Q: The target is the crAss001_48 related protein from Limosilactobacillus.

Target sequence: MPIHETLNKFITGIKSGKYQLVASEFSDSQGSLEFNFTVDVLSRADLLERLKKEYQDLTNWCDRLVDFVLTSEFGRLSPEERDVLFNQYDAMSVYQKILRKRIEMTRKRLNEE

Starting binder: RRRRRRRRGRNGRRETLSFRAEGEARARLLDRWREFRAANGPGSTDAAPVLEFLEVIAEVLAQ

The two are predicted to dock like this:
């Protein structure tokens, strides 16, 4: 393959997170510089695993926040402090919905493979 | 079932970019490579500085 195409593929892949850099090597001998860059190509299965963990972690945080809201400690907070926590929960809920959608899309594509 | 070992994904595919520079291309890259090595060390796997250097290589090849 032309080196320009391969180079652009690596740059794009690393920027997007599809490629994970695992080695770089360099030598300079006989008037020639040589570079070797090695990447792991992250699979759709790897992506699915990462999304599932992120979703589980976020779910745990949401559950902890709900548990705290039910305590007398929460009741002792100022109105402003309580309002911030409700806003935080709303943001986390939107994030949770997005992660669930991404998991569904990734799982579907993995099953098509 | 048949994909249990492949399901790990961790062994996925590995790809290597090999680039070799001689003459004028080497001359253009040498100072930039020395700066990169001094800042990051040989064998760096930090994505940001390596991306920056890959783009330098791309710039040199475009000339």
């Amino acid at each position: 393959m032309p080196i320009h195409e391969t180079l652009n593929k690596f740059i794009t892949g690393i920027k997007s997170g599809k490629y994970q850099l695992v080695a770089s090597e360099f030598s300079d001998s006989q008037g020639s510089l040589e570079f070797n860059f090695t990447v792991d190509v992250l699979s759709r299965a790897d992506l699915l695993e990462r999304l599932k963990k992120e979703y589980q972690d976020l779910t745990n945080w949401c559950d902890r926040l709900v548990d705290f809201v039910l305590t007398s400690e929460f009741g002792r907070l100022s109105p402003e402090e309580r309002d911030v926590l409700f806003n935080q929960y709303d943001a986390m809920s939107v994030y949770q919905k997005i992660l669930r959608k991404r998991i569904e899309m990734t799982r579907k594509r993995l099953n098509e493979e | 079932r048949r994909r249990r070992r492949r399901r790990r994904g961790r062994n996925g595919r590995r790809e290597t970019l090999s680039f070799r520079a001689e003459g004028e291309a080497r001359a253009r890259l040498l100072d930039r490579w020395r700066e990169f090595r001094a800042a990051n060390g040989p064998g760096s796997t930090d994505a940001a500085p390596v991306l920056e250097f890959l783009e330098v290589i791309a710039e040199v090849l475009a000339q």

A: All structures and binding effects discussed here are computed, not measured.

Q: Does changing the binder's tryptophan 33 to phenylalanine and threonine 45 to serine improve binding?

A: No, the prediction is on par, so the starting binder remains the working design. Phe33 keeps target Phe26 and trades target Phe35 for Leu33. Ser45 only grazes the target strand where threonine rests.

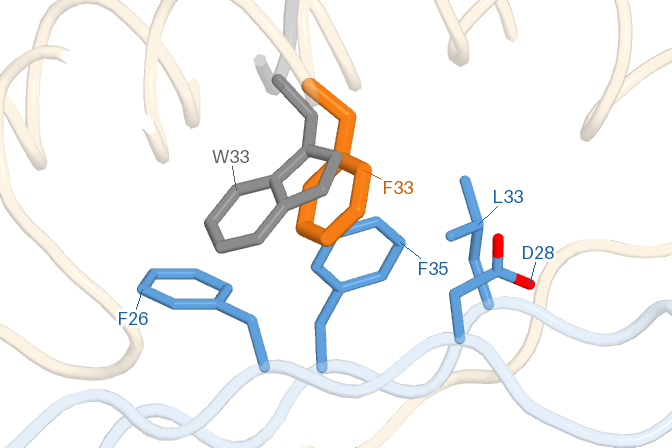
Binder tryptophan 33 (gray) to phenylalanine (orange), with target Phe26, Leu33 and Phe35 in blue. Only one of the repeated predictions is pictured each time, with dashes for its possible hydrogen bonds; the text goes by what most predictions agree on, which may be fewer bonds.

Q: Do lysine and glutamine replacements, arginine 14 to lysine and alanine 21 to glutamine, gain or lose affinity?

A: They lose predicted affinity and are dropped. Lys14 keeps the salt bridge to target Asp40, and Gln21 the backbone hydrogen bond to target Leu33. Binder Leu54 and Ala58 lose contact with target Leu7, which may explain the cost.

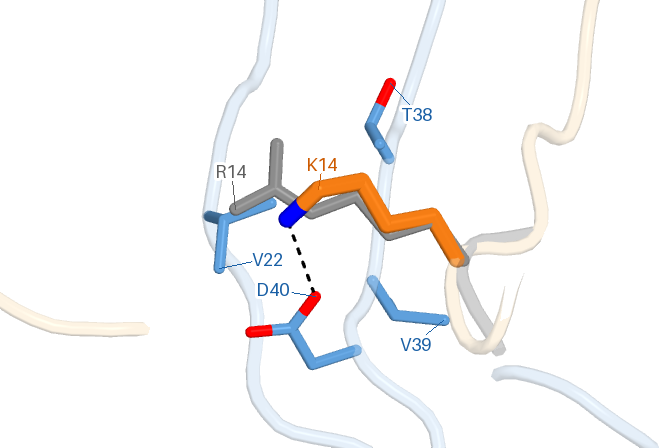
Arginine 14 to lysine, with target Thr38 and Asp40.

Q: Is glycine 43 to aspartate with proline 49 to alanine a neutral change?

A: No, it is predicted to be beneficial, and both enter the working design. Asp43 makes a backbone hydrogen bond to target Ser24, which glycine only brushes. Position 49 has no lasting contact either way, while binder Arg20 gains a salt bridge to target Glu34. Either replacement could be responsible.

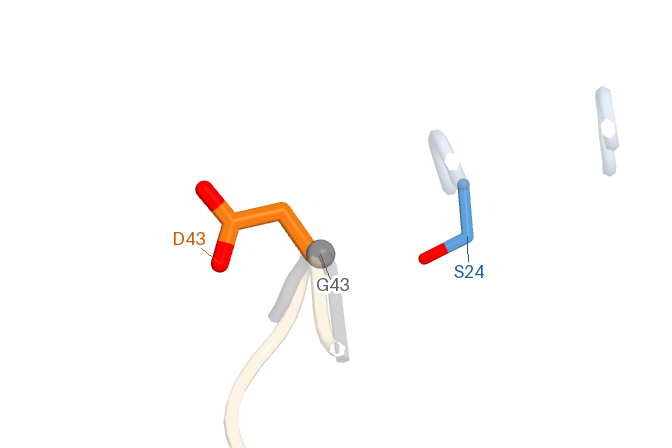
Glycine 43 to aspartate, with target Ser24.

Q: Would arginine 7 to methionine with glutamate 55 to lysine bind more weakly or more strongly?

A: Probably neither; modelled binding is roughly equal, and neither is kept. Position 7 makes no stable contact. Lys55 gives up the salt bridge to target Lys15, suggesting that this pairing is dispensable.

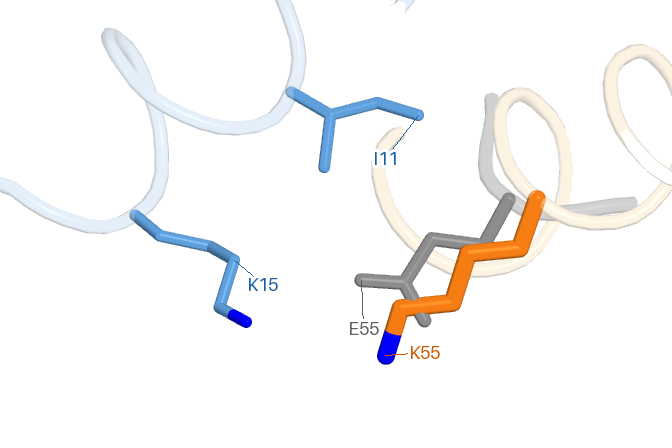
Glutamate 55 to lysine, with target Ile11 and Lys15.

Q: Is arginine 10 to glutamate with leucine 29 to arginine an improvement?

A: No, it is a large predicted step backward, and is discarded. No reliable bound arrangement emerges, so the new contacts are unknown. Arg10 only grazes target Asp46, whereas Leu29 lies against target Phe35. Putting charge beside that ring is a plausible cause, though not an isolated one.

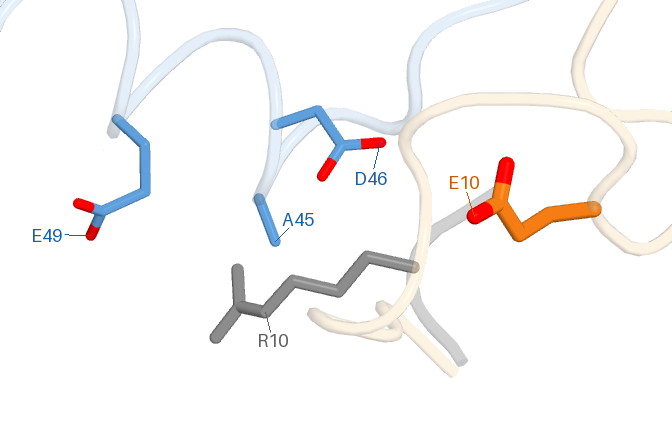
Arginine 10 to glutamate, overlaid on the earlier pose, with target Ala45, Asp46 and Glu49.

Q: Does glutamate 22 to aspartate with phenylalanine 36 to leucine gain or lose affinity?

A: It loses computed affinity, so the working design stands. Asp22 still meets target Ser32, but Leu36 lacks phenylalanine's contact with target Phe26, and binder Trp33 loses some packing too. A thinner aromatic cluster may be the problem.

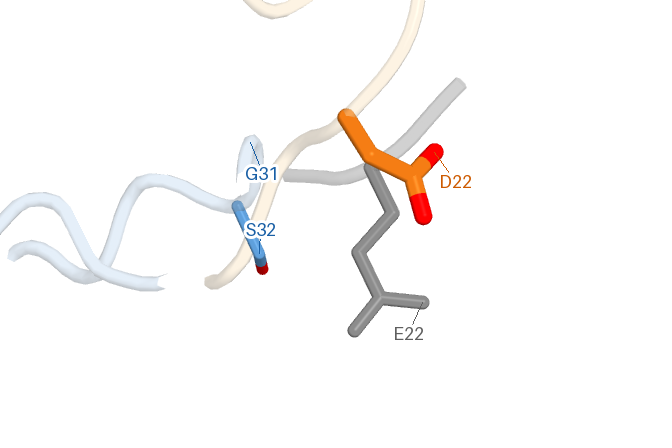
Glutamate 22 to aspartate, with target Gly31 and Ser32.

Q: Is leucine 54 to isoleucine with isoleucine 57 to leucine neutral?

A: No, it is predicted to be detrimental, and is set aside. Both positions lose target Leu7, although Ile54 keeps target Ile11 and Phe37, and Leu57 meets target Phe35. Since these side chains are isomers, shape probably matters here.

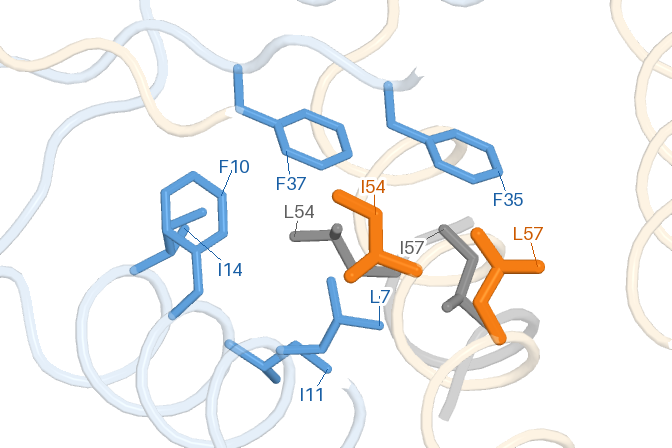
Leucine 54 to isoleucine and isoleucine 57 to leucine, with target Leu7, Ile11, Phe35 and Phe37.

Q: Would arginine 4 to valine with phenylalanine 19 to valine weaken or strengthen binding?

A: Strengthen it, according to the prediction, and both are carried forward. Val4 lies against target Ile3 and Thr6, where arginine has no lasting contact. Val19 gives up target Ile3 but keeps its packing and backbone bond with target Phe35. The valines may complement each other, one covering what the other vacates.

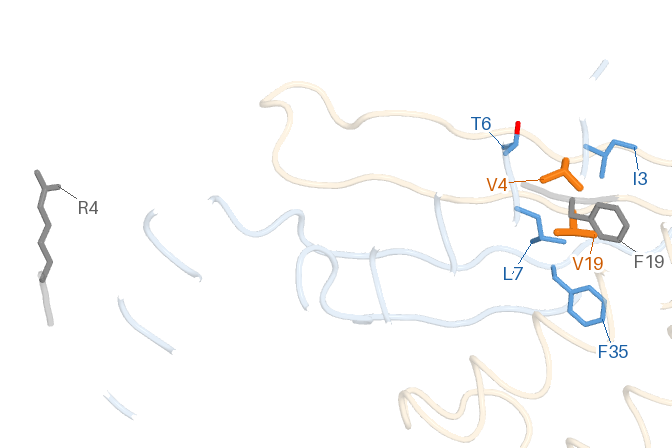
Phenylalanine 19 to valine and arginine 4 to valine, with target Ile3, Thr6, Leu7 and Phe35.

Q: Does arginine 6 to leucine with threonine 16 to tyrosine improve on that?

A: Yes, modelled binding improves, and both join the working design. Leu6 keeps contact with target Lys9 and Phe10 while removing a positive charge near that lysine, which probably relieves repulsion. Tyr16 rests against target Thr38 instead of hydrogen bonding to it.

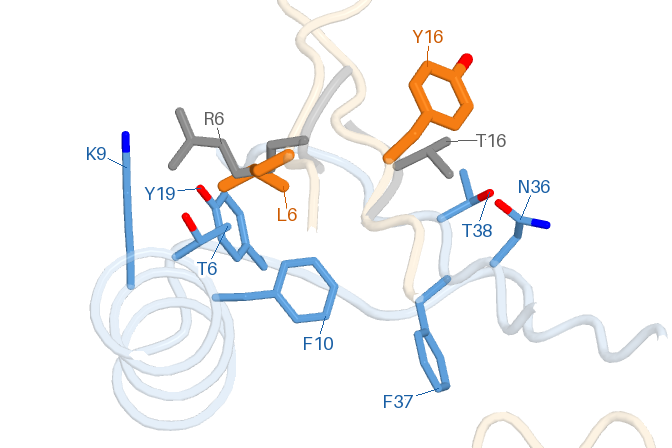
Arginine 6 to leucine and threonine 16 to tyrosine, with target Lys9, Phe10 and Thr38.

Q: Is affinity gained or lost with arginine 13 to lysine and glutamate 15 to arginine?

A: Neither; predicted affinity is conserved, and the working design stays. The backbone bonds to target Val41 and Val39 survive. Arg15 loses glutamate's hydrogen bond to target Tyr19 but adds packing on target Val39, perhaps compensating.

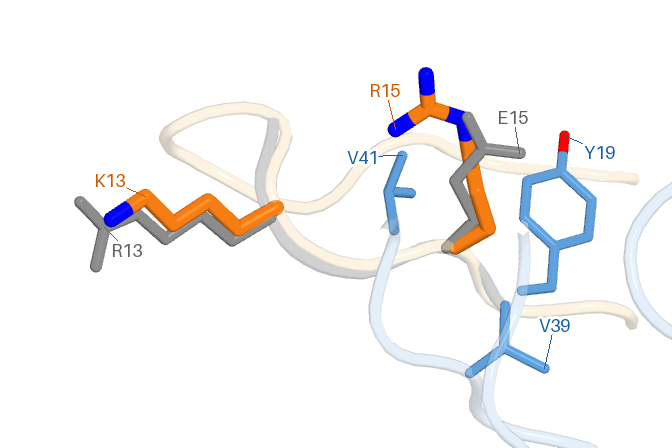
Glutamate 15 to arginine and arginine 13 to lysine, with target Tyr19, Val39 and Val41.

Q: Is valine 50 to leucine with isoleucine 57 to tyrosine neutral for binding?

A: No, it is highly detrimental in the prediction, and neither is kept. Leu50 adds contact with target Ile14, but Tyr57 loses target Phe35 and Phe37, retaining only Leu7. The larger side chains may fit this hydrophobic patch poorly, though the trial cannot separate their effects.

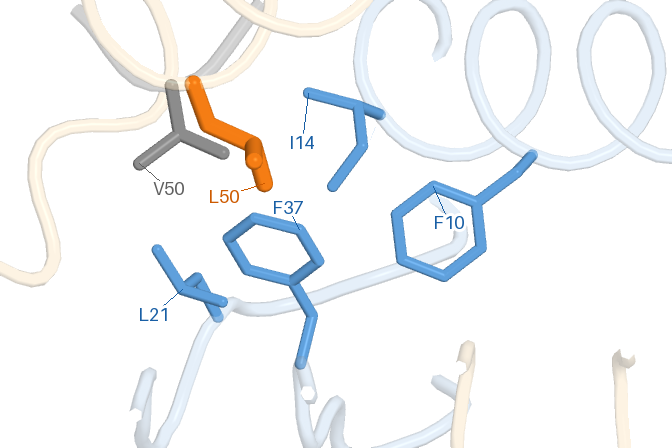
Valine 50 to leucine, with target Ile14, Leu21 and Phe37.

Q: Is tryptophan 33 to tyrosine with threonine 45 to valine an improvement?

A: No, computed binding is on par, so neither is adopted. Tyr33 covers target Phe26 and Phe35 as tryptophan does. Val45, shaped like threonine, keeps target Leu21, Val22 and Ala23, suggesting the hydroxyl is unnecessary.

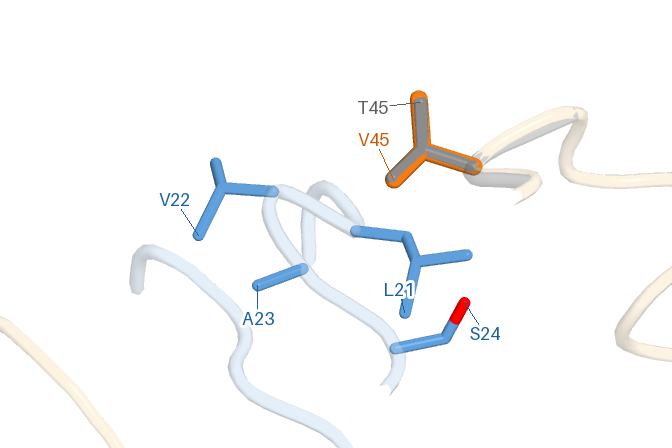
Threonine 45 to valine, with target Leu21, Val22 and Ala23.

Q: Does arginine 13 to valine with phenylalanine 53 to tyrosine gain or lose affinity?

A: Neither; expected affinity holds, as does the working design. Position 13 bonds to target Val41 through its backbone, which valine also supplies, and Tyr53 preserves the ring contact with target Phe35.

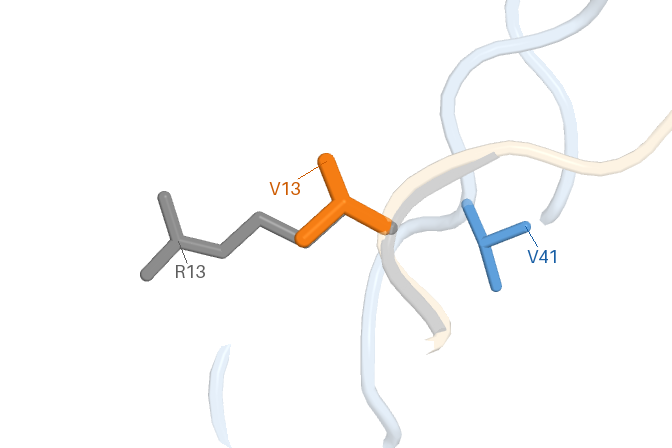
Arginine 13 to valine, with target Val41.

Q: Is phenylalanine 53 to tryptophan with alanine 62 to asparagine neutral?

A: Yes, it is modelled as neutral, and is not kept. Trp53 reaches target Phe37 as well as Phe35, but binder Val19 loses its packing on the latter, possibly offsetting this. Position 62 only skims target His4 either way.

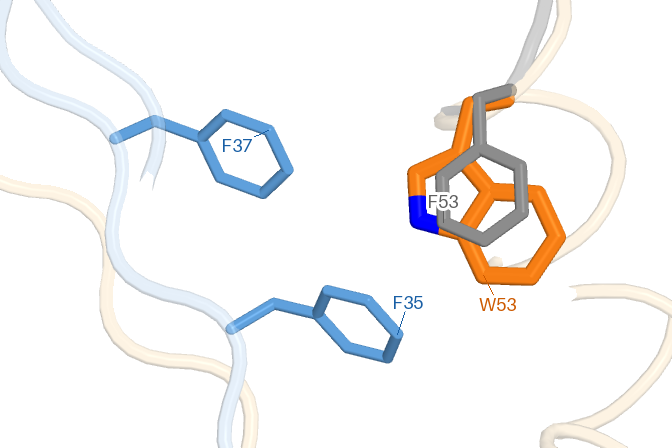
Phenylalanine 53 to tryptophan, with target Phe35 and Phe37.

Q: Would glutamate 15 to arginine with tyrosine 16 to glutamate bind more weakly or more strongly?

A: Probably neither; the predictions are about equal, and nothing changes. Arg15 again trades a hydrogen bond for packing. Glu16 hardly reaches target Thr38, so tyrosine's contact there seems expendable.

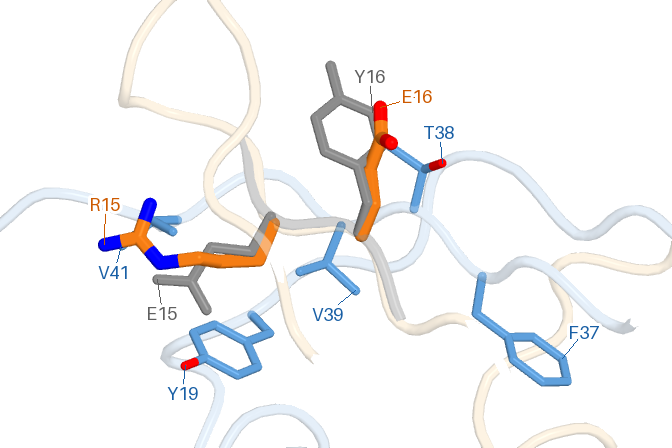
Glutamate 15 to arginine and tyrosine 16 to glutamate, with target Tyr19, Thr38 and Val39.

Q: Does leucine 17 to tryptophan with arginine 26 to aspartate improve binding?

A: No, it is a large predicted setback, and is discarded. Asp26 loses arginine's salt bridge to target Asp28 and its packing along target Gly31 to Leu33. Trp17 adds target Thr6, while binder Val4 loses that residue and target Ile3. Charge reversal and crowding could both contribute.

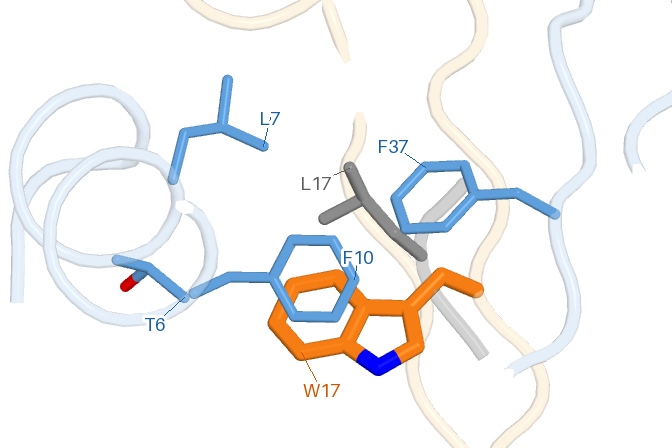
Leucine 17 to tryptophan, with target Thr6, Phe10 and Phe37.

Q: Does tyrosine 16 to threonine with tryptophan 33 to tyrosine gain or lose affinity?

A: Neither; modelled affinity is conserved, and the working design stands. Thr16 restores the hydrogen bond to target Thr38, and Tyr33 keeps tryptophan's aromatic partners. This suggests that Leu6, more than Tyr16, accounts for their earlier joint gain.

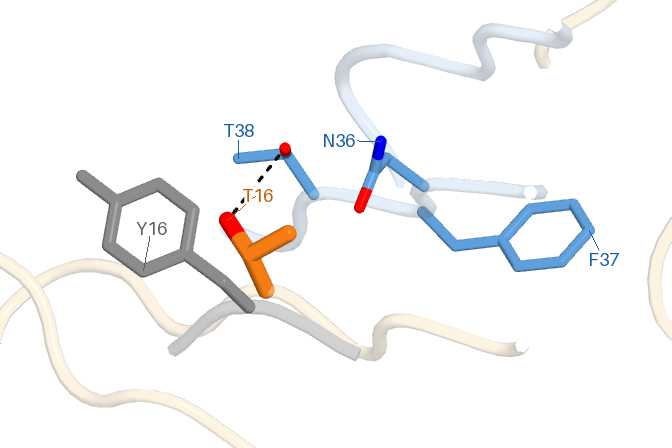
Tyrosine 16 to threonine, with target Asn36, Phe37 and Thr38.

Q: Which design is best overall?

A: The one carrying Val4, Leu6, Tyr16, Val19, Asp43 and Ala49. It is predicted to bind far better than the start, with a confidently modelled interface.

Final sequence: RRRVRLRRGRNGRREYLSVRAEGEARARLLDRWREFRAANGPDSTDAAAVLEFLEVIAEVLAQ

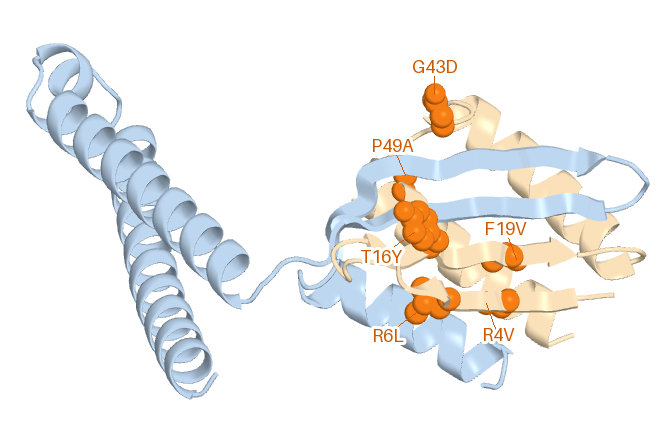
The final complex, with the target pale blue, the binder pale orange and side chains changed from the start as orange spheres.

Q: What does this target want from a binder?

A: The predictions favor backbone pairing between binder positions 13, 15, 17, 19 and 21 and the target strand spanning Leu33 to Val41. Side chains at binder positions 13, 15 and 16 can vary.

Around that pairing, they favor moderately sized hydrophobic residues: Val4 and Leu6 on the target's first helix, and Leu17, Val50, Leu54 and Ile57 around target Phe37. Binder Leu29 and aromatic rings at 33 and 53 cover target Phe35, while binder Arg26 pairs with target Asp28.

The warnings all come from paired replacements, so each is tentative. The predictions argue against extra bulk at binder positions 17, 50 and 57, altered branching at 54 and 57, and losing the ring at 36. They also disfavor positive charge at 6 or 29 and negative charge at 26.